# A nanobody against a Sphingomonadales SH3 domain-containing protein

A site made of loops, strand edges and mostly nonpolar side chains poses a double problem: a binder must cover the greasy surface while satisfying any polar groups it buries. Here the target was an SH3 domain-containing protein from Sphingomonadales, possibly one domain of it, and the binder was a 125-residue nanobody.

Target sequence: MDKPDPRSVPLRGDLAHIALAGKYFVPHYAVPQPRTVMPGGAPLLAADEDGGEELCSLMEGDSFEVLDIAGAWAWGCLSVDGPVGYVQLDRLEPLS

Starting nanobody: QVQLVESGGGSVQAGGSLRLSCAASGQTSSIYLLGWFRQAPGKEREGVAALNVGDGTTYYADSVKGRFTVSLDNAKNTVYLQMNSLKPEDTALYYCAALARSPRRTIIGYYEYYWGQGTQVTVSA

Predicted complex (target, then binder):
């Protein structure tokens, strides 16, 4: 495959999930940081913007593996097999 | 930091064999993968073979499967690349690479590559 599906493979530009090391070459690999979805849930979006396409809905208590944080957005996945996308950072429990 | 020193490159006729070695030193406990990349003139660097140091899983580019074997001597922190049935298109500068835990303290932890200086492999038709 020329390019893996960004909604199912946690690989973006120069960054990928560490479990993809050896399969895809990028300069950096992130150690996933599991975080719990806050009460009220959160949409998983295809882009880091309000109004982006919703890929699915995460429920309170779901675990989301954070791979990158930029501004108000966390990029990550439910697992290395996806789905992959963006969640607003304030919808994830802070690290204690 | 991780330091990598390659050896074993050279010139061979097509169909021949070579064995590359790469000795790792420094903070070797931080290494996740050890492996080999190559770069031919005018081409992008590409992965050739790698080995997960924790579980021994090996990875190979399709173009080298069945011909190249990556292996690790843990006692010596040395990764090898056995290259058999060499073809002219295998001609390249071969780099040892280590994917190791970044020493920077960041909110998200990550791994990044450290590189050797490269060893030339030349395969004549």
């Amino acid at each position: 495959m020329d390019k893996p599906d960004p909604r199912s493979v946690p690989l973006r530009g120069d960054l990928a999930h560490i479990a993809l090391a050896g399969k895809y070459f990028v300069p950096h690999y992130a150690v996933p940081q599991p975080r719990t979805v806050m009460p009220g849930g959160a949409p998983l979006l295809a882009a880091d913007e309000d109004g982006g396409e919703e890929l699915c809905s995460l429920m309170e208590g779901d675990s989301f593996e954070v791979l990158d944080i930029a501004g108000a957005w966390a990029w990550g996945c439910l697992s290395v097999d996806g789905p992959v996308g963006y969640v607003q950072l304030d919808r994830l429990e802070p690290l204690s | 930091q991780v330091q990598l020193v390659e050896s074993g490159g050279g010139s061979v006729q097509a169909g021949g064999s070579l064995r590359l070695s790469c000795a790792a030193s420094g903070q070797t406990s931080s290494i996740y993968l050890l492996g080999w990349f190559r770069q031919a003139p005018g081409k992008e660097r590409e992965g050739v073979a790698a080995l997960n140091v924790g579980d021994g899983t090996t990875y190979y580019a399709d173009s080298v499967k069945g011909r190249f074997t990556v292996s690790l001597d843990n006692a010596k922190n040395t990764v090898y690349l056995q290259m058999n049935s060499l073809k002219p298109e295998d001609t390249a500068l071969y780099y040892c690479a280590a994917l190791a835990r970044s020493p920077r303290r960041t909110i998200i932890g990550y791994y990044e590559y450290y590189w050797g200086q490269g060893t030339q492999v030349t395969v004549s038709a």

Numbering runs sequentially along each chain, with no antibody scheme. All structures and binding outcomes were computed rather than measured. Each variant was made from the best design so far, the incumbent, and compared with it.

## 1. I107P

Binder I107, in CDR3, made a backbone hydrogen bond to target Q33. Replacing it with proline was predicted to be harmful. The bond survived, so the contacts did not explain the result, though proline may have strained the loop. I107 stayed.

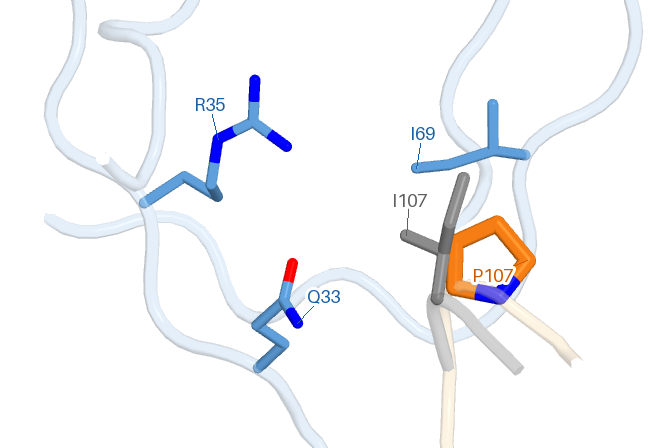
I107P near target Q33, R35 and I69, with the old side chain gray, the new one orange and target residues blue. These views use one predicted model apiece and draw its polar contacts as dashes; the text counts only contacts that most of the models share.

## 2. Y111L

In CDR3, Y111 packed against target I18 and V31 and shared a backbone hydrogen bond with target Y29. Leucine was predicted to be very harmful and was dropped. No reliable bound arrangement emerged, so one can only infer that the shorter side chain covered this patch less well.

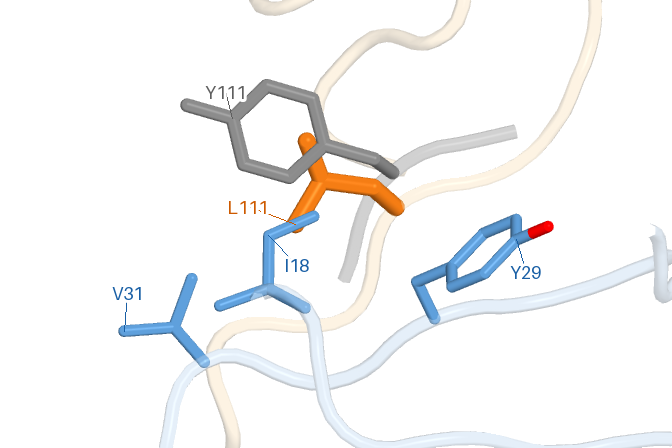
Y111L with target I18, Y29 and V31.

## 3. I108W

The binder's I108, also in CDR3, rested on target Q33, V66 and L67. Tryptophan in its place was predicted to be strongly harmful. The ring still touched Q33 and V66 but traded L67 for I69, suggesting that it could not sit where isoleucine had. The incumbent stood.

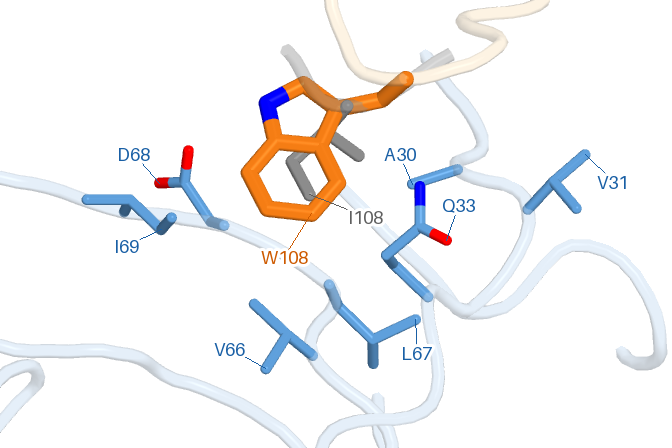
I108W among target Q33, V66, L67 and I69.

## 4. L33V

This edit shortened L33, a CDR1 residue lying against target A21. It was predicted to be very harmful, and leucine stayed. The complex could not be modelled with confidence; perhaps valine, which branches close to the backbone, lacked the necessary reach.

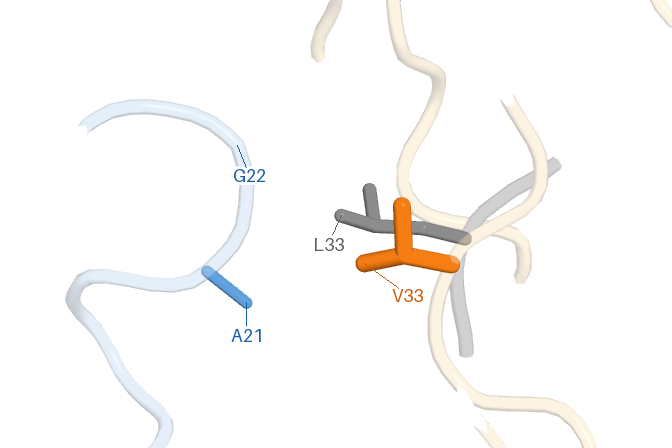
L33V beside target A21 and G22.

## 5. I108L

Leucine, an isomer of isoleucine, replaced the binder residue touching target Q33, V66 and L67. Even this modest edit was predicted to be severely harmful and was discarded. L108 contacted Q33 and D68, leaving both V66 and L67. Together with the tryptophan result, this suggested that shape mattered here beyond hydrophobicity.

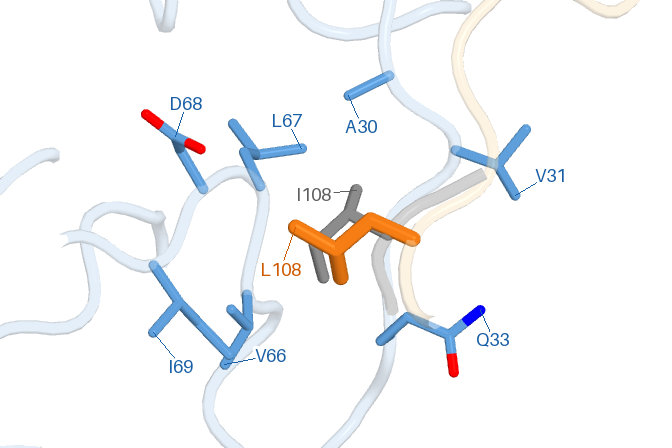
I108L with target Q33, V66, L67 and D68.

## 6. R101L and G109Y

Two CDR3 edits came together. R101 only grazed target V31, while G109 shared a backbone hydrogen bond with it. The pair was predicted to be helpful, and both entered the incumbent.

Y109 kept the bond and added packing against V31, whereas L101 had no consistent target contact. Binder I107 reached target L95 but lost its bond to target Q33, and binder Y59 left target K23. Covering V31 was a plausible benefit, but neither edit was tested alone, so neither could be credited.

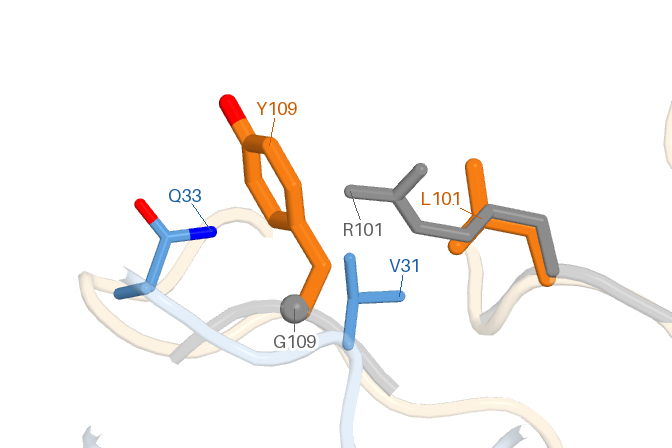
G109Y and R101L near target V31 and Q33.

## 7. L33D

Aspartate replaced the CDR1 leucine that touched target A21. This was predicted to be harmful, so leucine remained. D33 merely brushed A21 and G22. A short, charged side chain probably suited this spot poorly, since neither target residue offers a countercharge.

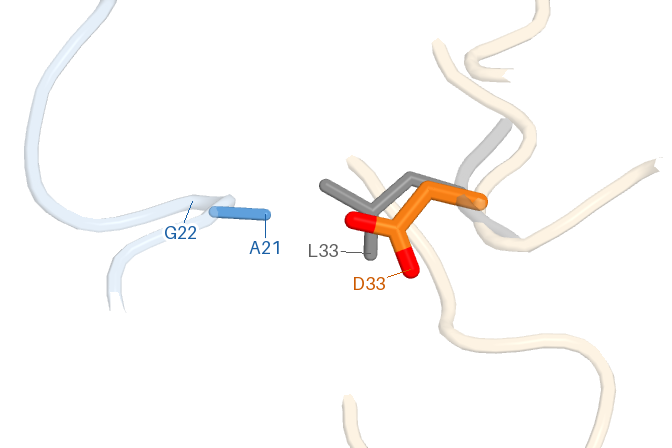
L33D beside target A21 and G22.

## 8. Y59S

In the incumbent, Y59 of CDR2 lay against target G22. The variant with serine was predicted to be harmful and was set aside. S59 made no lasting contact, and binder Y32 lost target A21, although binder E112 gained a hydrogen bond to target H28. Glycine leaves its backbone exposed, and a broad ring likely covered it better than serine could.

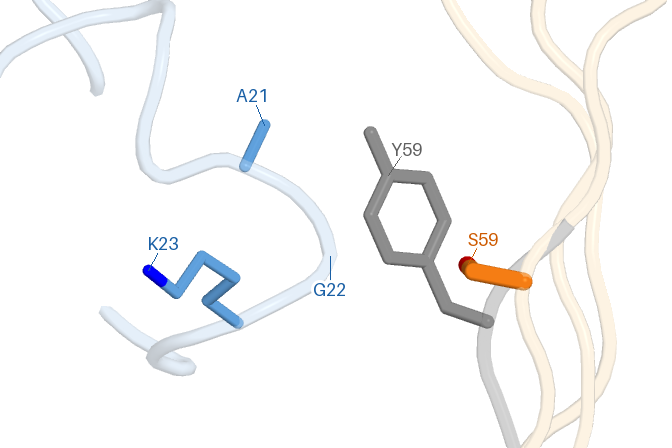
Y59S near target A21, G22 and K23.

## 9. Y32G

Y32, in CDR1, packed against target I18 and A21. Removing its side chain was predicted to be highly harmful. Glycine held no stable contact, and binder Y59 also came away from target G22. Lost nonpolar packing and a floppier loop could both have contributed. The tyrosine was retained.

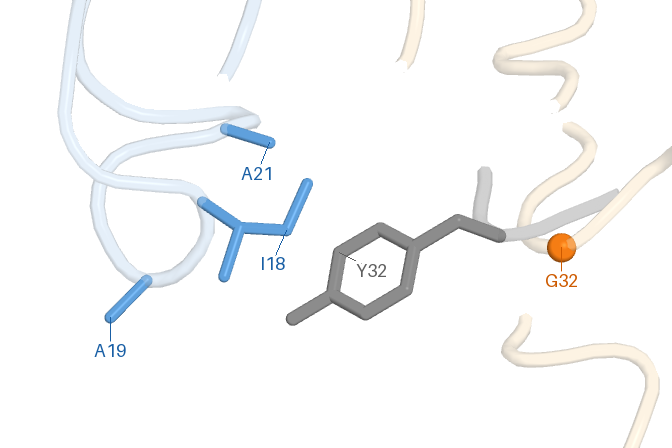
Y32G with target I18, A19 and A21.

## 10. L33Q

Glutamine was next to replace the binder leucine resting on target A21. The edit was predicted to be helpful and was carried forward.

Binder Q33 kept the packing and added a hydrogen bond to the backbone of A21. Elsewhere, binder Y59 regained target K23 and binder Y113 hydrogen-bonded to target Y29, while binder Y32 lost A21 and binder I107 lost target L95. Glutamine apparently combined the reach that valine and aspartate lacked with a neutral polar tip that leucine could not offer.

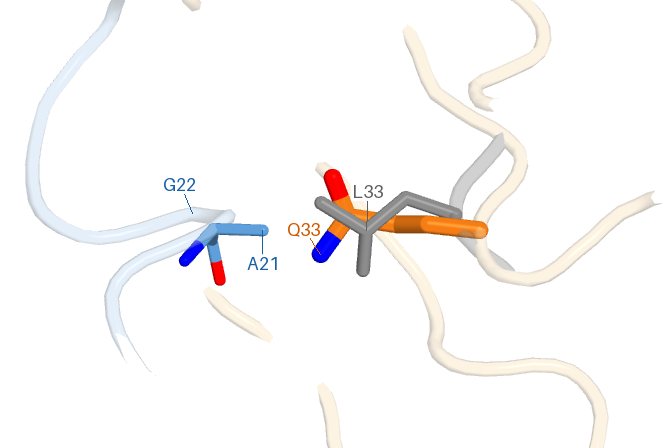
L33Q beside target A21 and G22.

## 11. Y111R

Binder Y111 still bridged target I18 and V31, with its backbone bonded to target Y29. Arginine here was predicted to be very harmful and was not kept. R111 preserved the backbone bond and the I18 contact but lost V31. A flexible, charged chain was probably a poor substitute for a ring between two nonpolar residues.

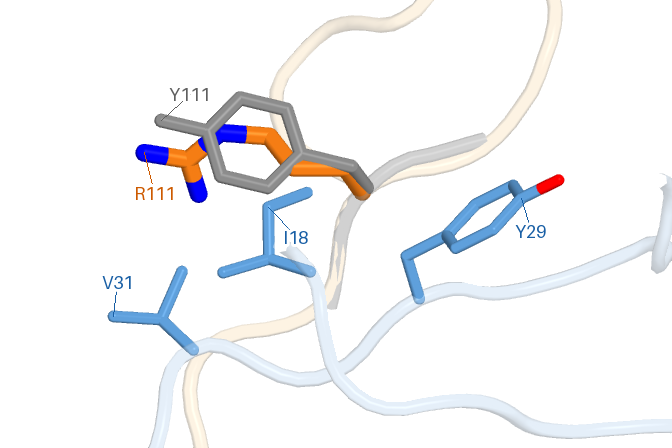
Y111R with target I18, Y29 and V31.

## 12. Y110E

The incumbent's Y110, in CDR3, touched target L15 and A30 and hydrogen-bonded to target D68. A change to glutamate was predicted to be strongly harmful. E110 only skimmed target H28 and Y29, and binder I108 lost target V66 and I69. Removing the ring and placing a negative charge near D68 may have unsettled this stretch of the loop. Y110 stayed.

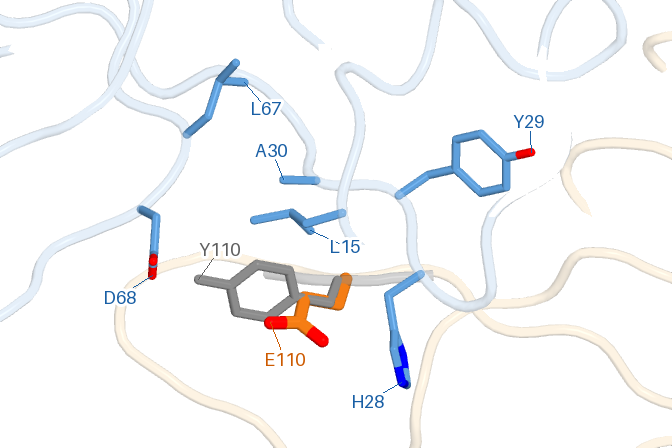
Y110E among target L15, H28, Y29, A30 and D68.

## 13. Y59D and E112H

Binder Y59 lay across target G22 and K23, while E112, in CDR3, scarcely met target P27 and H28. Together the edits were predicted to be very harmful, and both were dropped.

D59 retained only marginal contact with G22 and K23, and H112 was as peripheral as the glutamate. Binder I107 regained target L95, but binder Y113 lost its bond to target Y29. Losing the ring at 59 was a plausible cause, as with serine, but the two edits' effects could not be separated.

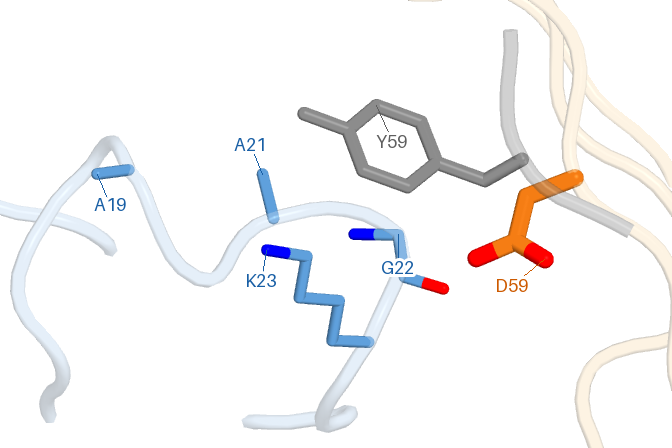
Y59D near target A21, G22 and K23.

## 14. Y111L

This edit returned on an incumbent now carrying Q33, L101 and Y109, with binder Y111 touching target I18, V31 and Y29 as before. It was again predicted to be harmful, though less severely, and tyrosine remained. This time a bound arrangement was modelled: like arginine, leucine kept I18 and the backbone bond to Y29 but missed V31. Spanning both nonpolar residues seemed to be the ring's contribution.

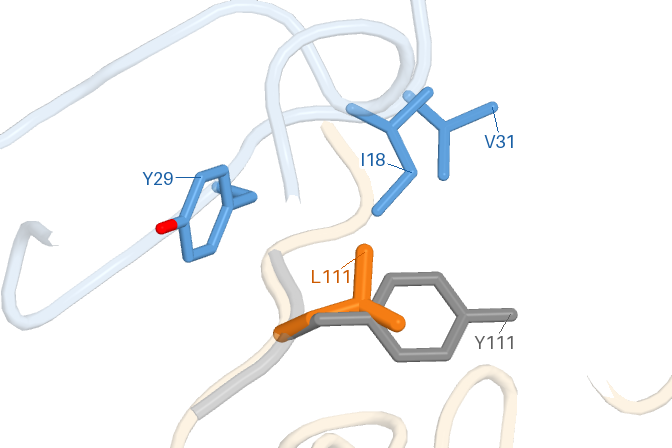
Y111L with target I18, Y29 and V31.

## 15. Y59L

Leucine took the place of the CDR2 tyrosine covering target G22 and K23. It was predicted to be harmful, leaving the incumbent unchanged. L59 touched G22 alone. Hydrophobicity was apparently insufficient, and tyrosine's longer, flatter side chain probably fitted this loop better.

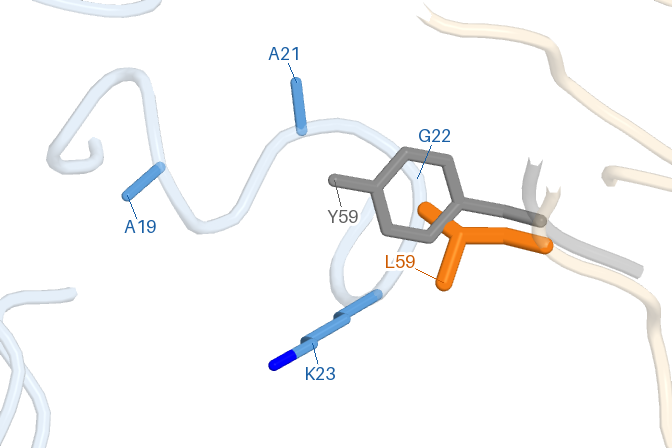
Y59L near target A21, G22 and K23.

## 16. Y109P

Binder Y109 packed against target V31 and shared a backbone hydrogen bond with it. Proline was predicted to be helpful, and this variant became the incumbent.

P109 kept both interactions and also touched target Q33. Proline has no backbone NH, so the bond presumably used its carbonyl, while its ring may have steadied the loop. Binder I107 regained target L95. Binder Y110 moved onto target H28, giving up L15, A30 and the bond to D68, so those particular contacts appeared dispensable.

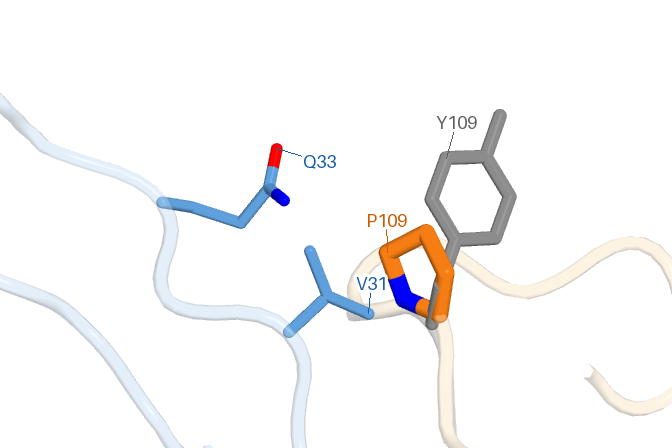
Y109P with target V31 and Q33.

## The final design

The best design overall came from variant 16 and differed from the start by L33Q, R101L and G109P. It was predicted to be a large improvement, with a confidently modelled interface.

Final nanobody: QVQLVESGGGSVQAGGSLRLSCAASGQTSSIYQLGWFRQAPGKEREGVAALNVGDGTTYYADSVKGRFTVSLDNAKNTVYLQMNSLKPEDTALYYCAALALSPRRTIIPYYEYYWGQGTQVTVSA

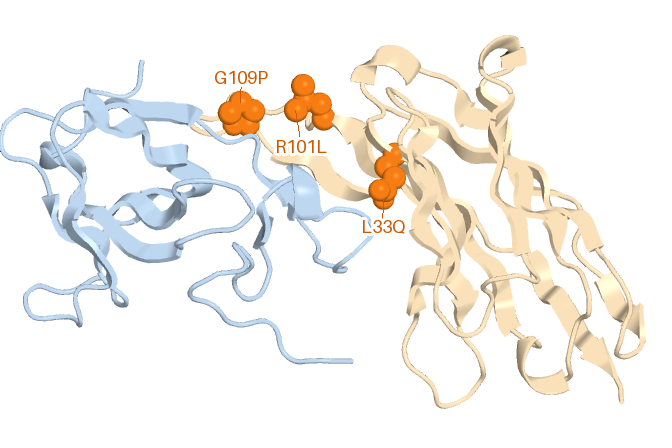
The final complex, with the target pale blue, the binder pale orange and side chains that differ from the start as orange spheres.

## What this target wants

The predictions favored a CDR3 whose backbone bonded to target V31 and Y29 through binder positions 109 and 111. Around those bonds, they favored isoleucine at 108 against target V66 and L67, proline at 109 against V31, and tyrosine at 111 spanning I18 and V31. Tyrosine was preferred to glutamate at 110, and isoleucine to proline at 107.

Outside CDR3, they favored tyrosine at 32 on target I18, glutamine at 33 reaching the backbone of target A21, and tyrosine at 59 over target G22 and K23. Binder F37, Y113 and W115 gathered around target F25, and binder L99 and Y113 met target Y29, but these positions were never varied. The value of L101 remained unresolved.

The predictions argued against replacing the tested tyrosines at 32, 59, 110 and 111 with smaller or charged residues, shortening the side chain at 33, or reshaping the one at 108, even to leucine.